Interviewer: The target is small ribosomal subunit protein uS4c from Poaceae, possibly just one domain of it: MRLDNILFRLGMASTIPGARQLVNHRHILVNGRIVDIPSFRCKPRDIITTKDNQRSKRLVQNYIASSDPGKLPKHLTVDTLQYKGLVKKNSR

The starting minibinder is: PSVAERFMDLFFELLDLRDAGAPLEERYRVAIRLRNFTRRNARERDADYRMYVDFGSRFIRRAIRRYRRSQ

In silico complex, binder last:
């Protein structure tokens, strides 16, 4: 699953173009490393985090505050207080 | 399997129970196993393991607190 789609599904961005912008501007880490390629394919057990600075955290916080937690797919988990996501397999 | 993989297997059990709406006591028992796991492996330096524990720690504590409040 592409990183930009995952961010959208997690509620860390309100649109796919918004998710791509977060990635392109280096606000997003996968397993503690910056990933700036929106088409990056995440795998199970990947942890998606926000860069540790106030601008990055505030951007993601605003999206999460406006998101619908009931729409979260089964293969994803989010910590809305720490702005972190986890990819899990929904079929296993 | 690595320490990180063993932690995440057990953590996925907790998440699966939560997502299934399992009784708080059942979630609590898995959360206690996770807490004990992290205590036994407190000296583990693997970066993936430490990152997983950091992510999971709040989920673990919440499951424990919720059950204890329900007693």
């Amino acid at each position: 699953m592409r990183l930009d789609n995952i961010l959208f599904r997690l509620g860390m961005a309100s649109t796919i173009p918004g998710a791509r912008q977060l990635v392109n501007h280096r606000h997003i880490l996968v397993n503690g490393r910056i990933v700036d390629i929106p088409s990056f394919r995440c795998k199970p057990r990947d942890i998606i985090t926000t860069k540790d600075n106030q601008r990055s955290k505030r951007l993601v916080q605003n999206y999460i505050a406006s998101s619908d937690p009931g729409k979260l797919p089964k293969h994803l988990t989010v910590d809305t207080l720490q702005y972190k996501g986890l990819v899990k397999k929904n079929s296993r | 399997p690595s320490v990180a993989e063993r932690f995440m297997d057990l953590f996925f059990e907790l998440l699966d129970l939560r997502d299934a709406g399992a009784p708080l006591e059942e979630r609590y028992r898995v959360a206690i196993r996770l807490r004990n796991f992290t205590r036994r492996n407190a000296r583990e330096r693997d970066a993936d393991y430490r990152m997983y524990v950091d992510f999971g720690s709040r989920f673990i504590r919440r499951a424990i607190r919720r059950y204890r409040r329900s007693q």

Designer: All structures and binding effects here are inferred by computation rather than measured.

Interviewer: The first trial changes the binder's methionine 51 to arginine and arginine 62 to glutamate. Met51 rests against target Asn31 and Ile47, while Arg62 has no steady partner. Which binds more tightly, variant or original?

Designer: The variant, by prediction, so it becomes the incumbent on which we build. Binder Arg51 hydrogen-bonds to the backbone of target Asn31, which may outweigh binder Tyr52 losing its bond to target Arg45. Glu62 makes no lasting contact.

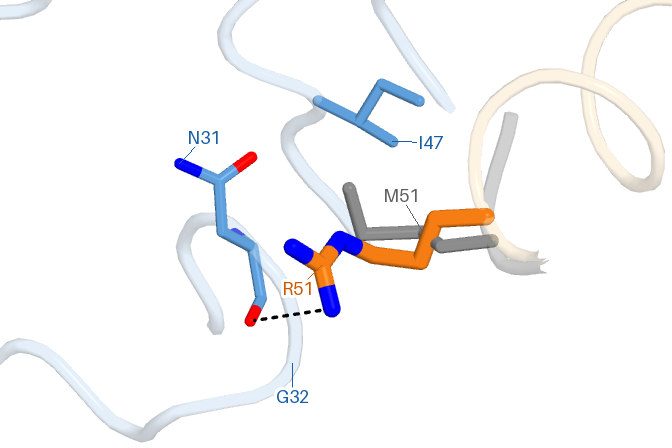
Methionine 51 to arginine near target Asn31 and Ile47, with the old side chain gray, the new one orange and target residues blue. Only one of the repeated predictions is pictured each time, with dashes for its possible hydrogen bonds; only those that persist from model to model count as bonds in the text.

Interviewer: Take phenylalanine 12 to methionine and phenylalanine 55 to tryptophan. The first touches target Arg45 and Lys88; the second lies across Ile47, Thr77 and Lys84 through Leu86. Would the complex be more or less stable?

Designer: Far less stable, the prediction says, with no reliable placement of the binder. Tryptophan may be too bulky for that patch, but either change could be responsible.

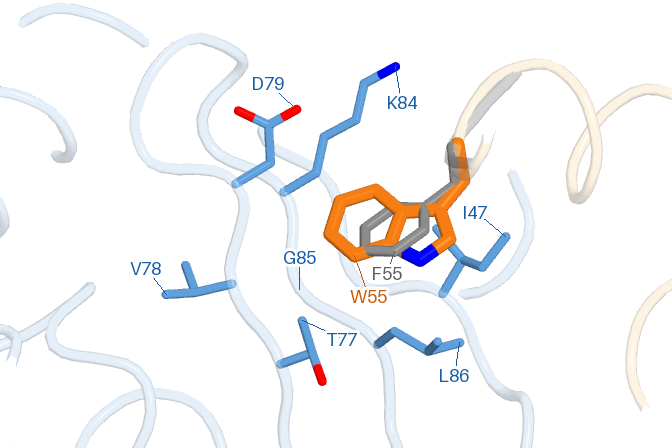
Phenylalanine 55 to tryptophan, near target Ile47, Lys84 and Leu86.

Interviewer: Would leucine 15 to alanine with aspartate 16 to glutamate cost grip? The leucine contacts target Thr77 and Lys88, and the aspartate salt-bridges that lysine.

Designer: Yes, the predicted grip loosens. Both replacements only graze those partners. Alanine is probably too short, and glutamate's extra carbon may misplace its charge.

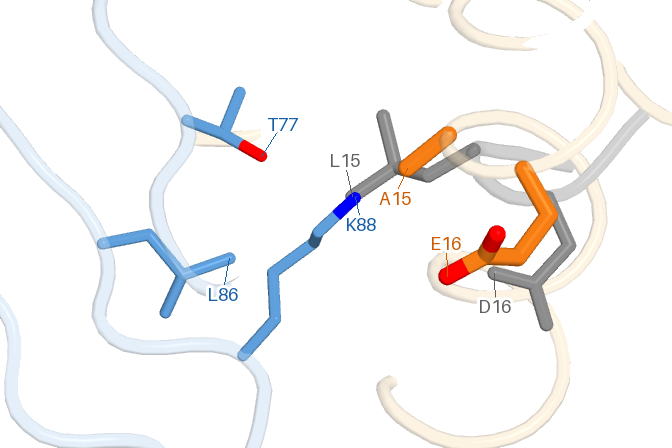
Leucine 15 to alanine and aspartate 16 to glutamate, near target Thr77 and Lys88.

Interviewer: Next come methionine 8 to isoleucine and phenylalanine 12 to tyrosine. Both originals touch target Arg45, with the methionine also on Leu86 and the phenylalanine on Lys88. Does variant or incumbent bind more tightly?

Designer: The incumbent, as modelled. Binder Ile8 loses target Leu86, and binder Tyr12 loses target Arg45. Methionine's flexible, unbranched chain may span this surface better.

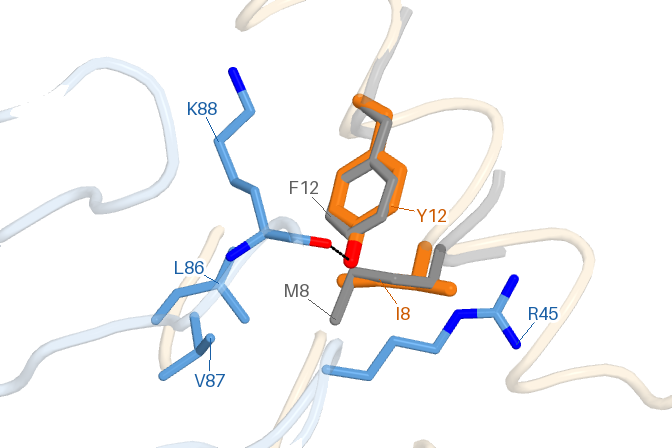
Methionine 8 to isoleucine and phenylalanine 12 to tyrosine, near target Arg45, Leu86 and Lys88.

Interviewer: How does stability respond to phenylalanine 55 to aspartate and phenylalanine 59 to asparagine? One ring covers the target's Ile47 and Leu86 patch, the other Thr77 and Asp79.

Designer: Computed stability falls sharply, and no dependable arrangement emerges. Small polar groups probably cannot replace rings covering these strands.

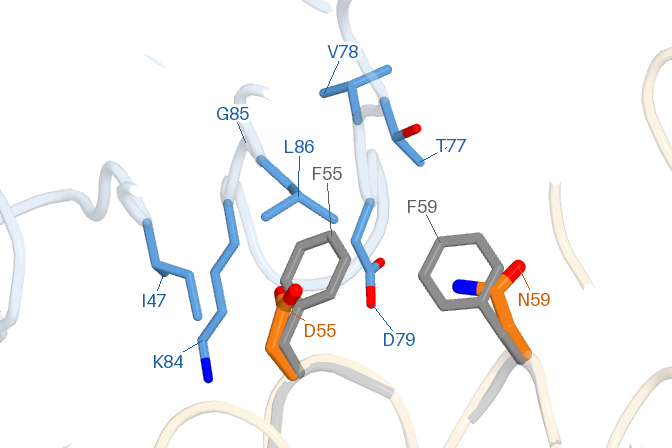
Phenylalanine 55 to aspartate and phenylalanine 59 to asparagine, overlaid on the earlier pose near target Ile47, Thr77 and Leu86.

Interviewer: Would arginine 18 to threonine with aspartate 54 to arginine loosen the hold? Binder Arg18 brushes target Thr77, and binder Asp54 salt-bridges target Lys84.

Designer: Yes, it is expected to loosen. The salt bridge goes, and neither Thr18 nor Phe55 of the binder holds contact with target Thr77. Facing lysine with another positive charge is a plausible cause.

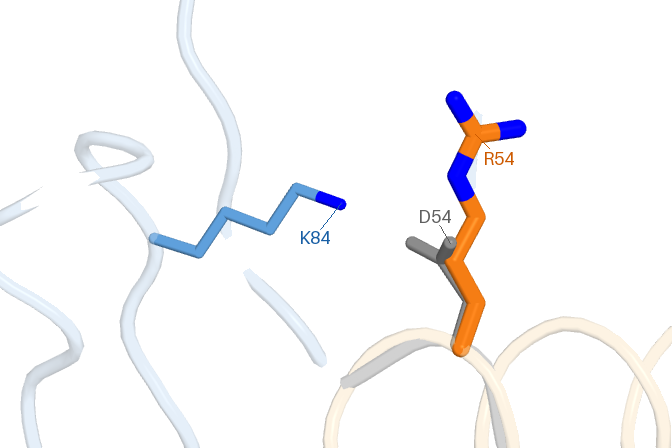
Aspartate 54 to arginine, near target Lys84.

Interviewer: Consider aspartate 9 to glutamate and tyrosine 52 to tryptophan. The aspartate pairs with target Arg45; the tyrosine lies against Arg45 and Ile47. Which design binds more tightly?

Designer: The incumbent, by a wide predicted margin. The variant's position is too uncertain for contacts to explain why, though both changes add bulk near target Arg45.

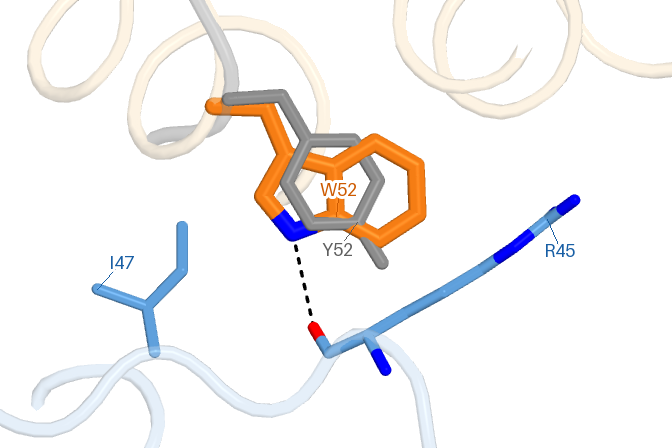
Tyrosine 52 to tryptophan, near target Arg45 and Ile47.

Interviewer: Glutamate 25 to alanine and asparagine 41 to histidine alter second-helix positions without steady target contacts. Is the complex more or less stable?

Designer: About equally stable in the prediction, so the incumbent stays. Neither new residue engages the target, which probably explains the tie.

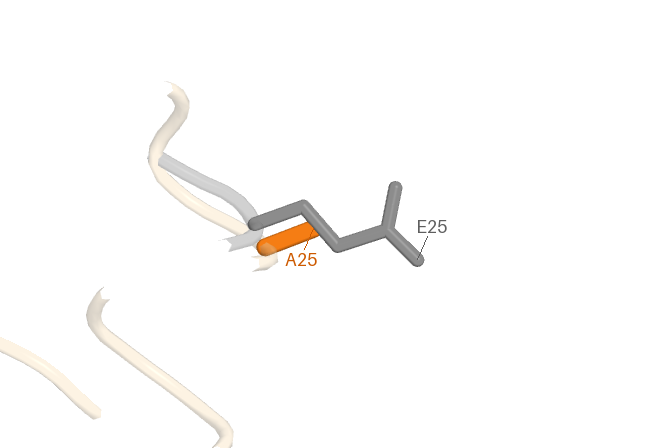
Glutamate 25 to alanine, with no target residue close enough to draw.

Interviewer: What about glutamate 5 to tyrosine and phenylalanine 12 to glutamate? The old glutamate skims target Arg45, and the phenylalanine leans on Arg45 and Lys88. Does the grip slip?

Designer: No, it is predicted to tighten greatly, and both changes enter the incumbent. Binder Glu12 salt-bridges target Arg45, rests against Lys88 and Lys89, and hydrogen-bonds to the backbone of Lys89 and Asn90. An acid likely suits this basic neighborhood. Target Arg45 also gains packing from binder Tyr5, and hydrogen bonds with binder Tyr52 and the backbones of Tyr5 and Met8. This trial cannot divide the credit.

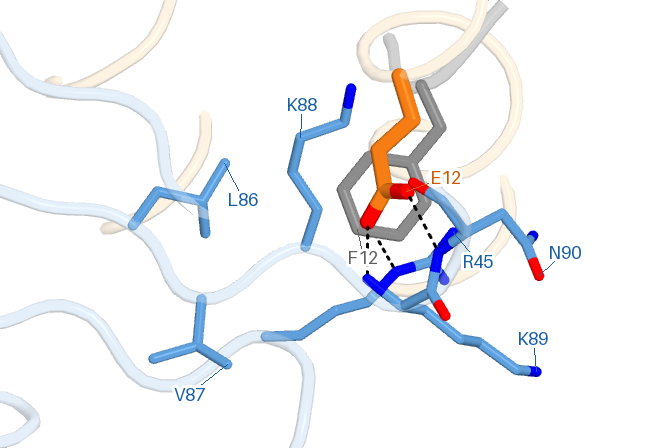
Phenylalanine 12 to glutamate, near target Arg45, Lys89 and Asn90.

Interviewer: Now arginine 51 to serine and tyrosine 52 to tryptophan. The originals bond to the target backbone at Asn31 and Arg45 respectively, and both touch Ile47. Which design holds tighter?

Designer: The incumbent is strongly favored computationally. Binder Trp52 adds contact with target Leu86, but Ser51 hardly reaches the target. Both hydrogen bonds vanish and binder Met8 loses contacts, apparently too high a price.

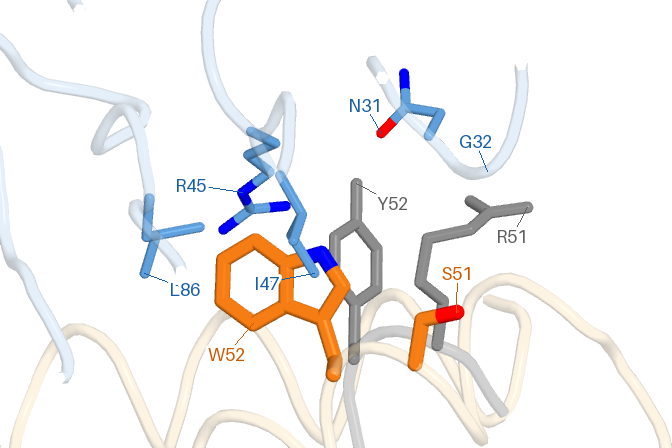
Arginine 51 to serine and tyrosine 52 to tryptophan, near target Asn31, Arg45 and Ile47.

Interviewer: Would methionine 8 to tyrosine and phenylalanine 59 to asparagine raise or lower stability? The methionine sits on target Arg45 and Leu86, the phenylalanine on Thr77 and Asp79.

Designer: Predicted stability drops steeply. Binder Tyr8 and Asp9 pick up target Lys89, but Asn59 has no steady partner and binder Glu12 loses its bridge to target Arg45. The losses seem to dominate.

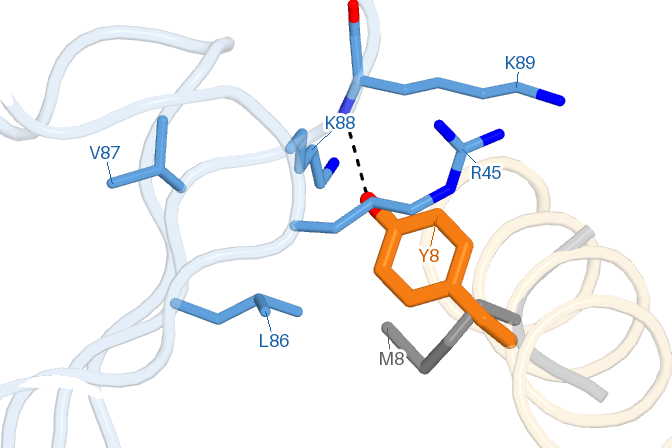
Methionine 8 to tyrosine, near target Arg45, Leu86 and Lys89.

Interviewer: Does grip suffer with glutamate 12 to methionine and phenylalanine 59 to tyrosine? The glutamate links target Arg45 to the Lys88 through Asn90 loop; the ring covers Thr77 and Asp79.

Designer: Yes, the modelled grip is much weaker. Binder Met12 keeps only target Lys88, while binder Tyr59 trades target Asp79 for a hydrogen bond to the Val78 backbone. Losing the acid's network is a likely cause.

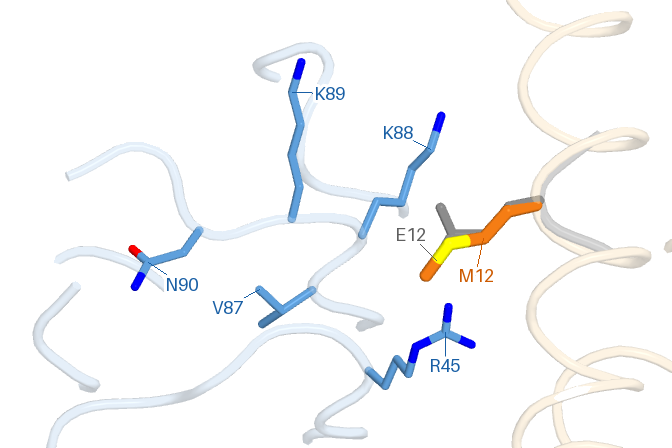
Glutamate 12 to methionine, near target Arg45, Lys88 and Asn90.

Interviewer: Take glutamate 12 to glutamine and aspartate 16 to tryptophan. These acids pair with target Arg45 and Lys88 respectively, and the aspartate also touches Arg92. More stable or less?

Designer: Much less, by computation, with no trustworthy bound arrangement. Removing two negative charges beside this basic surface may be why.

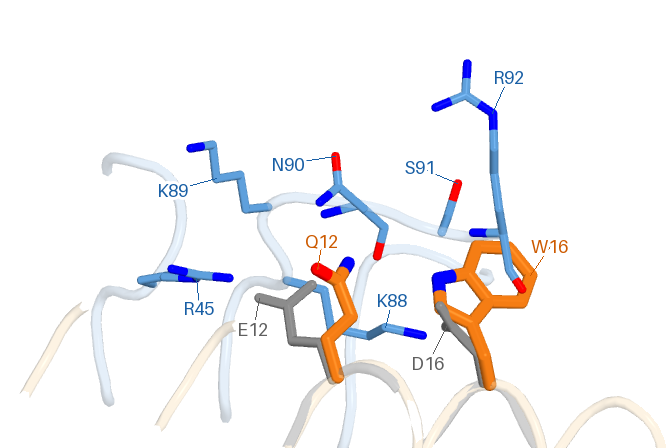
Glutamate 12 to glutamine and aspartate 16 to tryptophan, overlaid on the earlier pose near target Arg45, Lys88 and Arg92.

Interviewer: Compare methionine 8 to tyrosine plus aspartate 9 to tyrosine with the incumbent, where the methionine touches target Arg45 and Leu86 and the aspartate bridges Arg45. Which binds more tightly?

Designer: The incumbent is predicted to, by far. Both tyrosines reach target Arg45, but the salt bridges from binder positions 9 and 12 disappear, and binder Phe11 leaves target Leu86. The rings may disturb their neighbors.

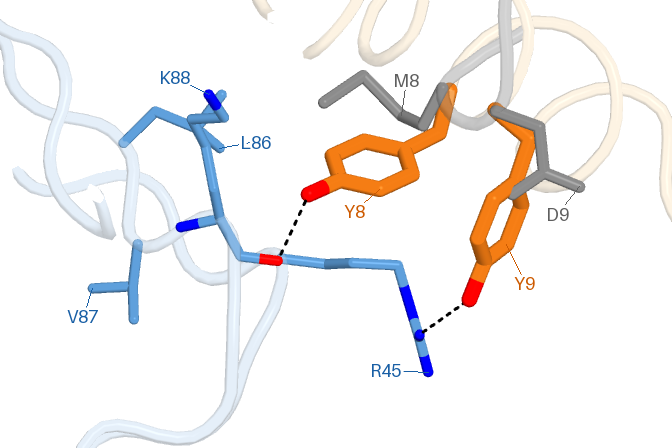
Methionine 8 to tyrosine and aspartate 9 to tyrosine, near target Arg45 and Leu86.

Interviewer: Methionine 8 to aspartate and phenylalanine 59 to threonine again replace the cover over target Arg45, Leu86, Thr77 and Asp79. What happens to stability?

Designer: It is expected to fall a long way. Binder Asp8 bridges target Arg45 while binder Glu12 stops doing so, suggesting the acids compete. Neither replacement preserves the original packing.

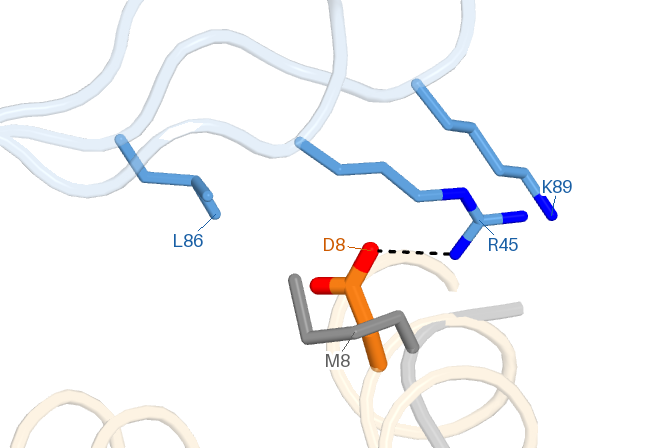
Methionine 8 to aspartate, near target Arg45, Leu86 and Lys89.

Interviewer: Would leucine 15 to alanine with arginine 18 to leucine weaken the grip? The old leucine meets target Thr77 and Lys88; the arginine just grazes Thr77.

Designer: Yes, greatly, according to the prediction. Binder Ala15 scarcely reaches either partner, Leu18 has no steady contact, and Met8 and Glu12 each lose a hydrogen bond. Again, alanine looks too small.

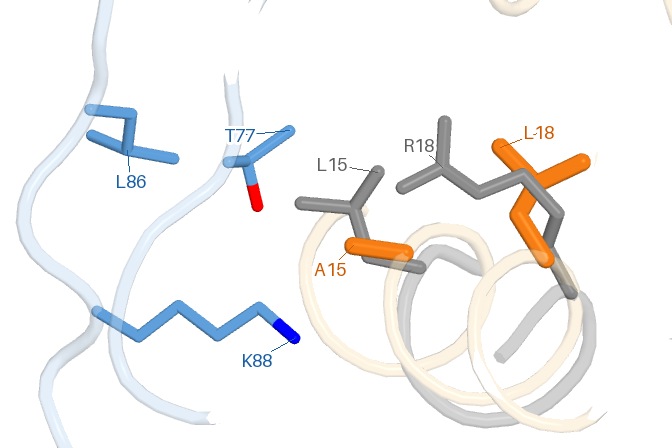
Leucine 15 to alanine and arginine 18 to leucine, near target Thr77 and Lys88.

Interviewer: Consider tyrosine 5 to glutamate and glutamate 25 to arginine. The tyrosine lies against target Arg45 and bonds to it through its own backbone; position 25 has no steady partner. Which design binds more tightly?

Designer: The variant is predicted to, and becomes the incumbent. Binder Glu5 only brushes target Arg45 and Arg25 stays off the interface, so contacts don't explain the gain. It does suggest that binder Glu12 mattered more than Tyr5 earlier.

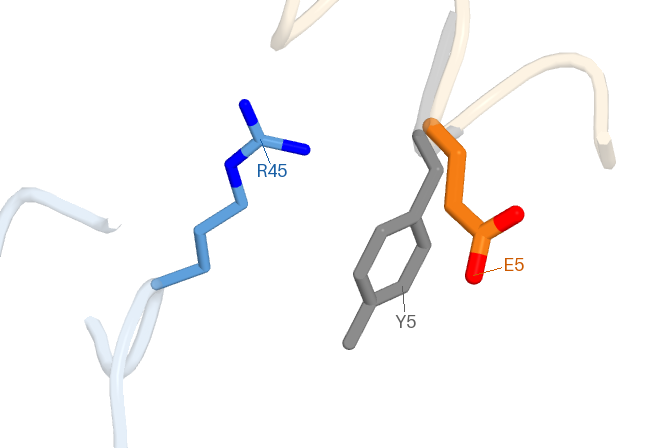
Tyrosine 5 to glutamate, near target Arg45.

Interviewer: Which design is best overall?

Designer: This one, predicted to bind far better than the start, with a confidently modelled interface. It carries phenylalanine 12 to glutamate, glutamate 25 to arginine, methionine 51 to arginine and arginine 62 to glutamate: PSVAERFMDLFEELLDLRDAGAPLRERYRVAIRLRNFTRRNARERDADYRRYVDFGSRFIREAIRRYRRSQ

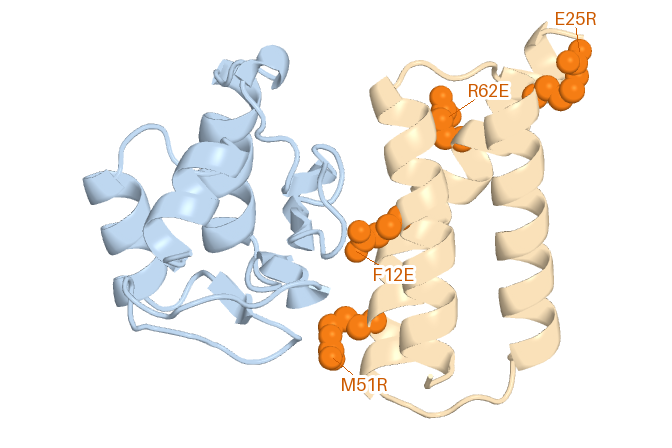
The whole final complex, target pale blue and binder pale orange, with side chains that differ from the start as orange spheres.

Interviewer: What does this target want from a binder?

Designer: The predictions favor well-placed acids facing its basic residues: binder Asp9 and Glu12 for target Arg45, binder Asp16 and Asp19 for target Lys88, and binder Asp54 for target Lys84. Binder Arg58 answers target Asp79, while binder Glu12, Arg51 and Tyr52 hydrogen-bond to the target's backbone.

They also favor nonpolar cover over the target's strands, from the binder's flexible Met8, aliphatic Leu15 and aromatic Phe11, Phe55 and Phe59. Paired changes leave individual blame uncertain, but the predictions argue against tryptophan at binder positions 52 or 55, replacing Met8, shrinking positions 15 or 59, and neutralizing, reversing or lengthening the salt-bridging acids.